The binder covered a patch of a universal stress protein from Arcanobacterium where a helix, with exposed nonpolar side chains and a glutamine, lay beside a strand and a loop bearing several charged residues. The binder was a 116-residue nanobody (VHH). All structures and effects on binding described here came from prediction, not from laboratory measurement.

Target sequence, possibly one domain of the protein: MTVLIPVRASDLECEAINFGIEYVQTHNEQLRVFLDFASMPQDFANLAEYIQEQIGNLTQKLADAGVDFRVDPVLNGEDLVEKIAAVVDPHGTDTVIVTLKSKTSQVKVQLGSQIQRILLDVPCSVLVRRPSVPDLSAK

Starting nanobody: EVKLVESGGGLVQPGGSLRLSCAASGSISNFIIMGWYRQTPGKQRDLVADILYNDITNYGDSVKGRFTISRDNTKNTVYLQMNSLKPEDTAVYYCYGLSYRGPKYWGQGTQVTVSS

A model of the two together, with the target as the first chain:
């Protein structure tokens, strides 16, 4: 059983990665992270160096956590949902974990479209997380 | 266990050329990125060039137009063609690779010296 998590390349400290680490540690599974660079602005300066940094940082983070992992980048010209669907065993017990975006996010359309495509086009169980509620008592 | 072994370094006069090779003991298809850094004593390693699995290349500003990175999957080797060499290119050149399943791998380095 493999746990597959799509993650934006700019958000290596996101709740989804931390949840994925804890999830596979509890279930003794492999964690496969799809690191999405294809959604980045087309005019991003020094993109190749940024790709190197983010992949290196994520692989180090996962190695330090002691989990069985694989990191798959999704680069310009590649499609996140197709890459996930290509590696899922339709007769297995793989699980894709996605995290919903708050309605206050300015990226609603693209992220909503990708989750919908995952639900319809990826032949495995999908665990849908809601984001953590902000802790207003800390203010 | 994967090892990266550099070769092709040496002494060359200004304006000359060298070709560095980096051989991987496993398949280079296991790497997302392979490339080269260089380091002079007392300084940080600087990116020289790298190449991604989909053949996108990246070059440091000081080497653009003079250096070319390439790979040969059948030989499990990445090459750095260095043309129009300058004394400031004098450094130890390190091969590196990022794999899907691990942190960065580094070679032991090969010395390039550009001097008359």

Numbering runs sequentially along each chain, without an antibody scheme, and residues belong to the binder unless marked as the target's. In the starting model, I32 and I33 of CDR1 rested against the target's helix. Y53 of CDR2 lay along target P73, L75 and E78, while CDR3 reached the helix through L98 and the strand through Y100 and R101. Each design was made from, and compared with, the best design so far.

## Design 1

When N54→L + S99→T was applied, contact with the target was predicted to weaken greatly. N54 in CDR2 had rested against target L75, and S99 in CDR3 had grazed target T59. The variant could not be placed reliably, so its contacts were unknown. Leucine removed a polar amide and threonine added a branch near the backbone, and either could have disturbed its loop.

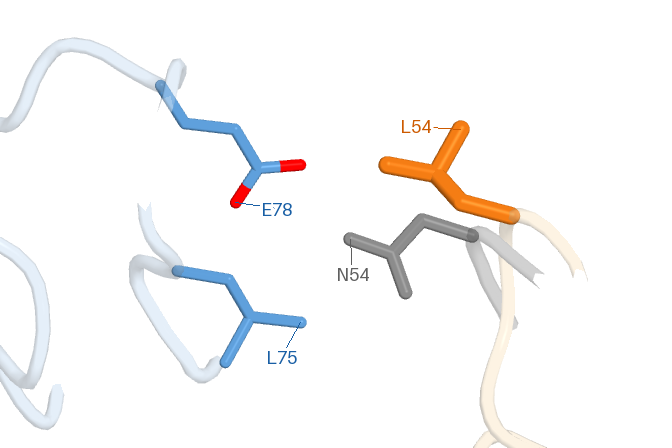
N54→L superimposed on the earlier pose near target L75 and E78, with the old side chain gray, the new one orange and target residues blue. In every panel, a dashed line is a polar contact in that particular model; some don't hold up in repeat predictions, and the text doesn't count them.

## Design 2

What Y53→D did was reduce predicted binding. The tyrosine had lain against target P73, L75 and E78, hydrogen bonding to the P73 backbone and to E78 and K83. Aspartate only brushed target L75. This single edit suggested that the site needed the ring's reach and surface, and that an acid was a poor neighbour for target E78.

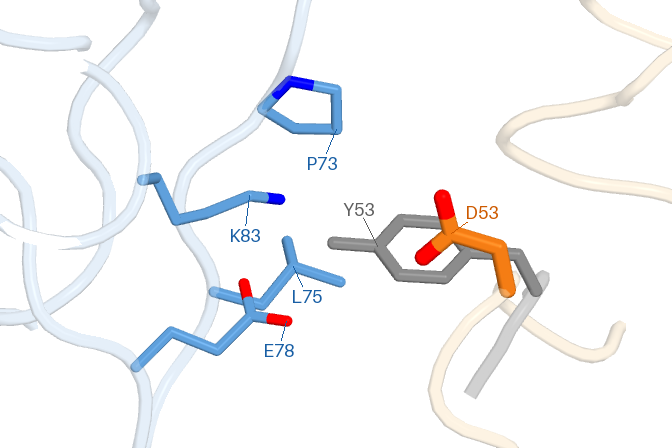
Y53→D with target P73, L75, E78 and K83.

## Design 3

In the predictions, Y96→F + Y100→N appeared neutral, and it was not retained. F96 sat more closely against target Q52 than the tyrosine had. N100 gave up the ring's contacts with target D72 and P73 but lay against target R70 and V71, keeping the backbone hydrogen bond to V71. That bond requires no particular side chain, which may explain the tolerance, although a gain at 96 could have masked a loss at 100.

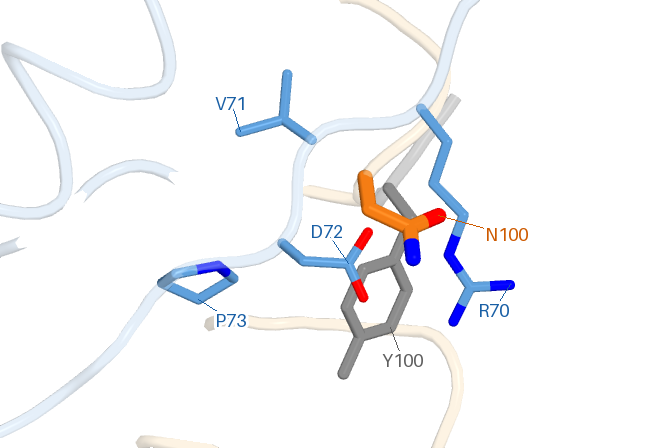
Y100→N with target R70, V71, D72 and P73.

## Design 4

The computed verdict on N54→F + Y100→G was greatly reduced binding. No dependable complex emerged. Phenylalanine put a bulky ring where N54 had met target L75, while glycine removed the side chain covering target R70, D72 and P73 and probably loosened CDR3. Their effects could not be separated.

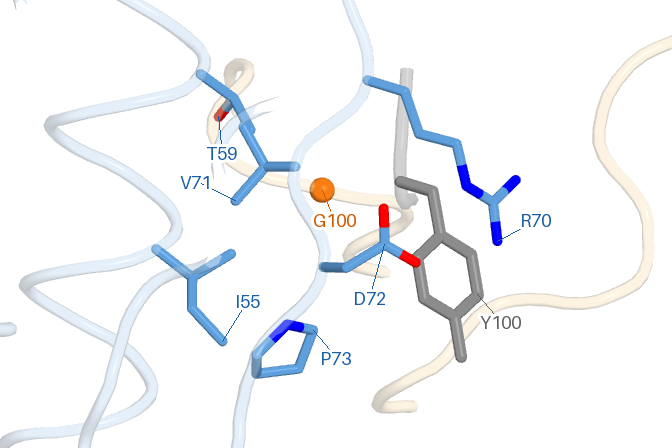
Y100→G superimposed on the earlier pose, with target R70, V71, D72 and P73.

## Design 5

With S99→R + P103→V, contact with the target was expected to persist about unchanged. These CDR3 positions had only skimmed target T59 and Q60, and neither new side chain made a lasting contact. R101 also moved off target R70, losing both a contact and an unfavourable pairing of positive charges, which may have offset each other. The starting nanobody remained the best design so far.

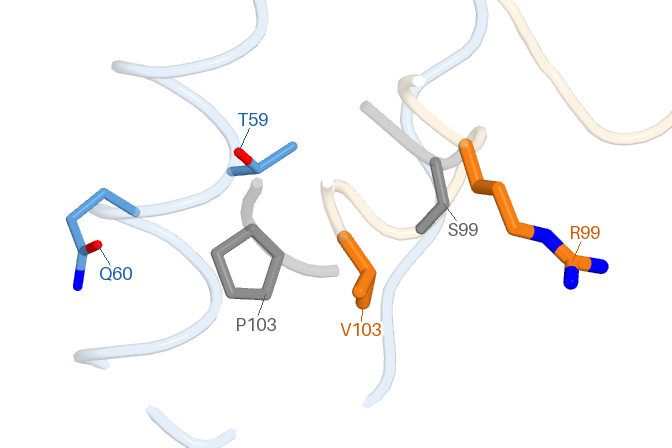
S99→R + P103→V with target T59 and Q60.

## Design 6

The effect of I56→R was to boost predicted binding. Isoleucine at this CDR2 position had no consistent contact, whereas arginine hydrogen bonded to target N76. A longer, polar side chain apparently reached a surface that isoleucine could not use. The edit was carried forward.

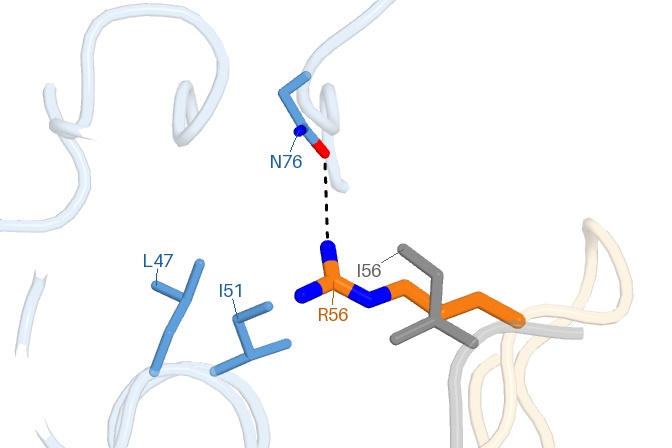
I56→R with target L47, I51 and N76.

## Design 7

According to the modelling, N54→D + L98→F appeared to compromise binding severely, and the complex could not be placed with confidence. N54 had lightly touched target L75 and E78, so aspartate may have been repelled by the glutamate. Phenylalanine added bulk where L98 had met target I55. This design alone could not show which edit mattered.

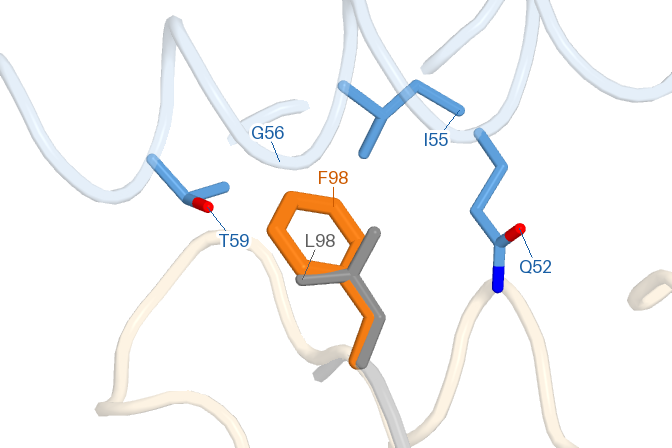
L98→F superimposed on the earlier pose, with target Q52, I55, G56 and T59.

## Design 8

The predicted verdict on L98→N + G102→L was much weaker binding, without a reliable pose. Asparagine replaced the nonpolar partner of target I55 with a polar one. Leucine added bulk where G102 had passed close to target T59 and F69. Lost nonpolar contact and crowding were both plausible causes.

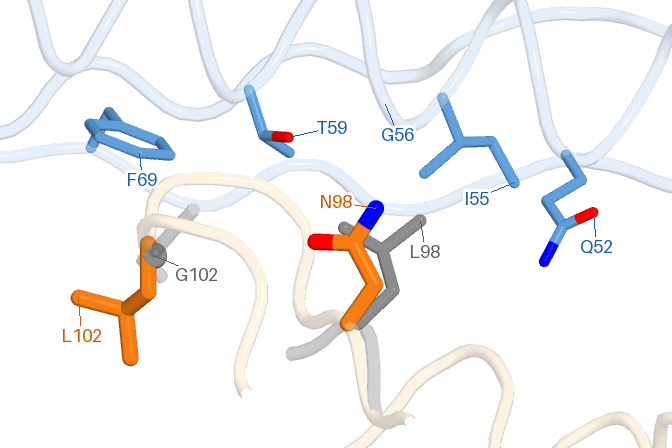
L98→N + G102→L superimposed on the earlier pose, with target I55, T59 and F69.

## Design 9

When D50→E + N58→T was applied, modelled contact with the target weakened sharply, leaving no trustworthy pose. In CDR2, D50 had grazed target Q52 and N58 had rested on target A48. Both edits were chemically modest, and those limited contacts did not explain so large a loss.

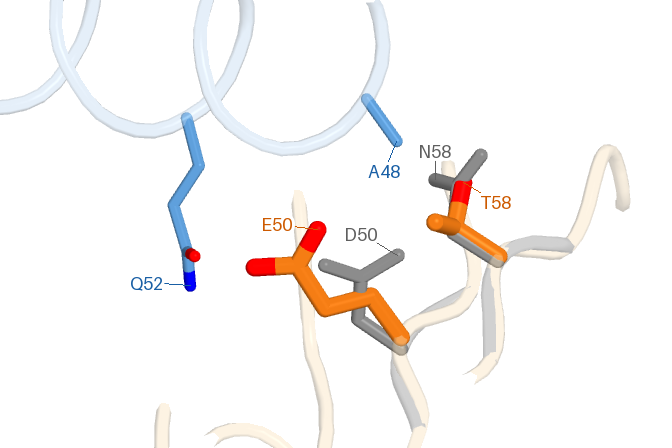
D50→E + N58→T superimposed on the earlier pose, with target A48 and Q52.

## Design 10

What N30→D + L98→F did was boost computed binding, giving a new best design so far. Position 30 in CDR1 stayed clear of the target. F98 kept leucine's contact with target I55 and extended to target Q52, so the broader ring was the likelier contributor, though it was not tested alone. Its acceptance here also pointed to N54→D as the probable liability in design 7.

The interface shifted as well. I33 gained contact with target A48 as N58 lost it, R56 exchanged its hydrogen bond to target N76 for contact with target L47, and Y37 lost a hydrogen bond to target Q52.

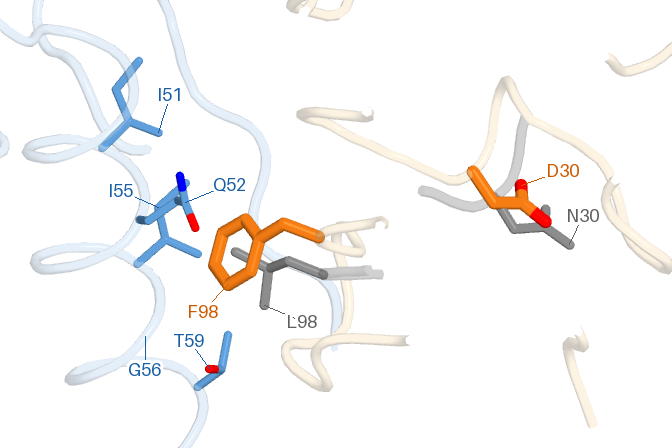
N30→D + L98→F with target Q52, I55 and G56.

## Design 11

In the predictions, N58→S + P103→R appeared to boost binding, and both edits were kept. S58 just reached target A45, where N58 had no lasting contact, and position 103 stayed off the target before and after. The contacts offered little explanation, although replacing proline may have altered the shape of CDR3.

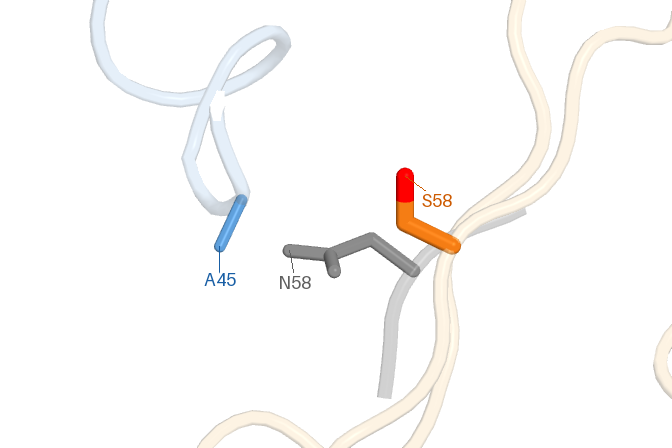
N58→S with target A45.

## Design 12

The computed verdict on F98→Y was essentially unchanged binding, so phenylalanine stayed. Tyrosine lay against target Q52 and I55 just as phenylalanine had, and L52 gained contact with target I51. The shared ring seemed to be what mattered, with the hydroxyl adding no clear benefit.

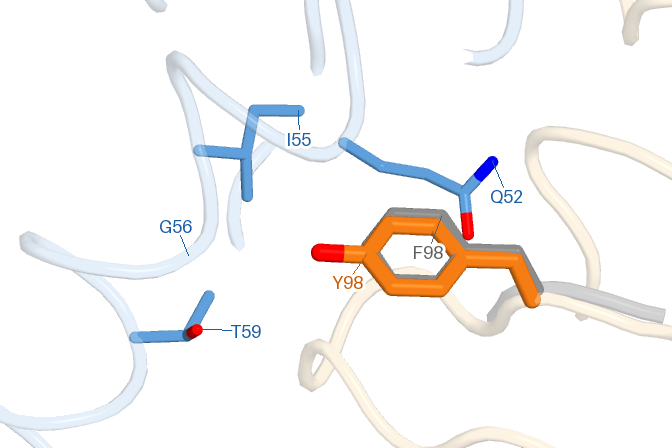
F98→Y with target Q52, I55, G56 and T59.

## Design 13

With I32→F + Y100→G, contact with the target was predicted to weaken greatly. F32 spread from target P73 onto V71 and D72, while I33 and N54 gained contacts with target I51 and L75, respectively. G100 kept the backbone hydrogen bond to target V71 but lost the contacts with target R70, D72 and P73. As in design 4, glycine accompanied a large loss, suggesting that the backbone bond alone was insufficient, though F32 may have contributed.

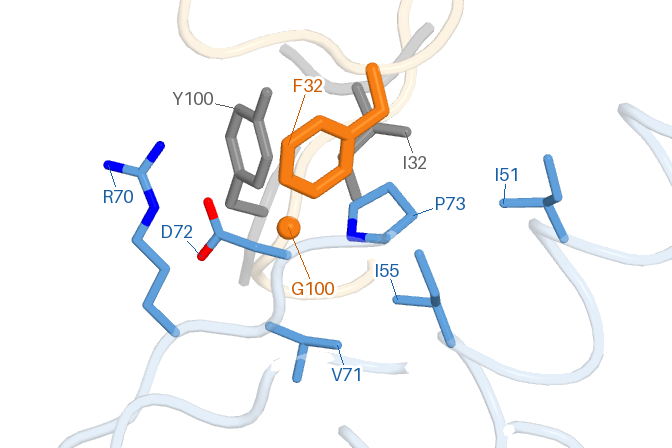
I32→F + Y100→G with target R70, V71, D72 and P73.

## Design 14

The effect of F98→H + G102→T was to reduce predicted binding heavily. The smaller, more polar H98 held target I55 but lost Q52, and T102 only brushed target T59 and F69. I33, R56 and Y100 lost contact with target A48, L47 and P73, respectively. New contacts from I32, Y37 and L52 evidently did not compensate. Either edit could have shifted the binder.

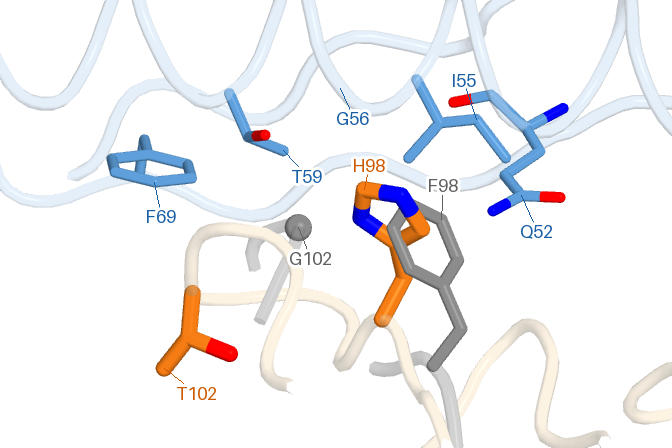
F98→H + G102→T with target Q52, I55, T59 and F69.

## Design 15

According to the modelling, S58→N appeared neutral, and serine was retained. The restored asparagine lay against target A45 and hydrogen bonded to its backbone, yet this closer contact brought no evident gain. The reversal suggested that the improvement in design 11 owed more to P103→R.

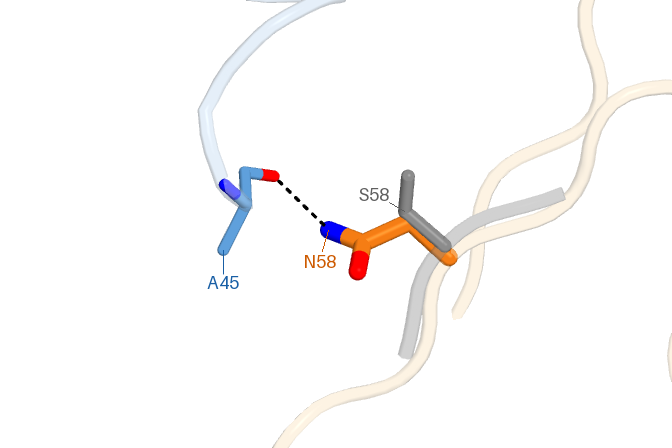
S58→N with target A45.

## Design 16

The predicted verdict on F98→N + Y100→V was greatly reduced binding. N98 left target Q52 and scarcely reached I55. V100 kept target R70 and the backbone bond to V71 but lost D72 and P73. I33 and R56 again lost target A48 and L47, while I32 and L52 gained target I55 and L75. Because design 3 had tolerated a smaller residue at 100, the loss at 98 was the likelier cause, although valine was not tested separately.

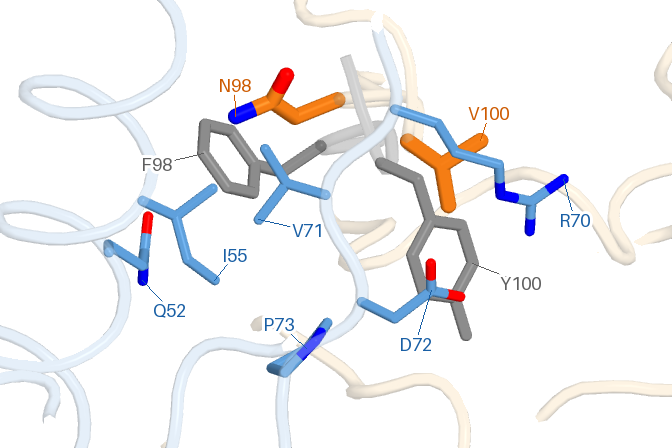
F98→N + Y100→V with target Q52, I55, R70, V71, D72 and P73.

## Design 17

When R56→E was applied, contact with the target was expected to persist about unchanged, and arginine was kept. R56 had hydrogen bonded to the backbone of target Q42 and lain against target L47, whereas glutamate only grazed L47. Neither that bond nor the positive charge therefore seemed essential. The gain in design 6 may instead have come from replacing exposed isoleucine with a flexible, polar residue.

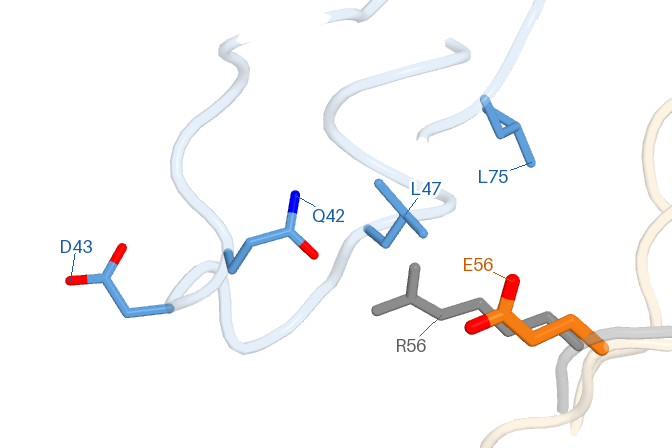
R56→E with target Q42, D43, L47 and L75.

## The best design and the target's preferences

Design 11 was the best overall, carrying N30→D + I56→R + N58→S + L98→F + P103→R. It was predicted to bind far better than the starting nanobody, with a confidently modelled interface.

Final nanobody: EVKLVESGGGLVQPGGSLRLSCAASGSISDFIIMGWYRQTPGKQRDLVADILYNDRTSYGDSVKGRFTISRDNTKNTVYLQMNSLKPEDTAVYYCYGFSYRGRKYWGQGTQVTVSS

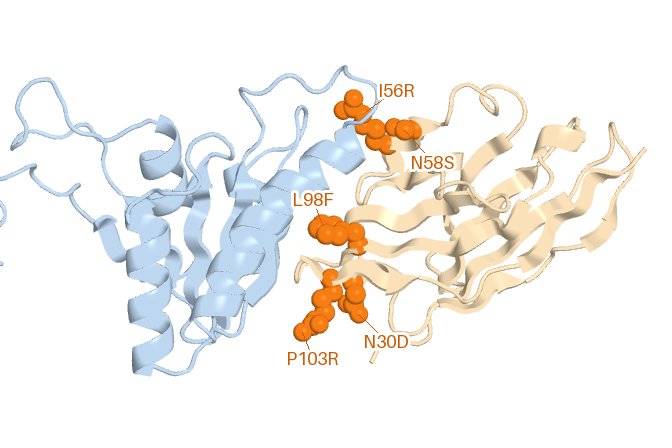
The final complex, with the target pale blue, the binder pale orange and side chains differing from the start as orange spheres.

On the target's helix, the predictions favoured phenylalanine or tyrosine at 98, covering target Q52 and I55. I33 supported this against target A48 and Q52, and Y96 hydrogen bonded to target Q52. Beyond the strand, they favoured Y53 over a short acid, with its ring on target P73, L75 and E78 and I32 also meeting target P73. Along the strand, position 100 paired with the target V71 backbone, with tyrosine or possibly asparagine as its side chain. R101 formed a salt bridge with target D68 and a hydrogen bond to the target F69 backbone. At the margins, 56 accepted a long polar residue of either charge, 58 accepted serine or asparagine, and 103 probably benefited from arginine.

The predictions argued against aspartate at 53 most directly. From paired edits, and so less certainly, they also disfavoured replacing N54 or G102, asparagine or histidine at 98, glycine at 100, and the combinations D50→E + N58→T and F98→N + Y100→V.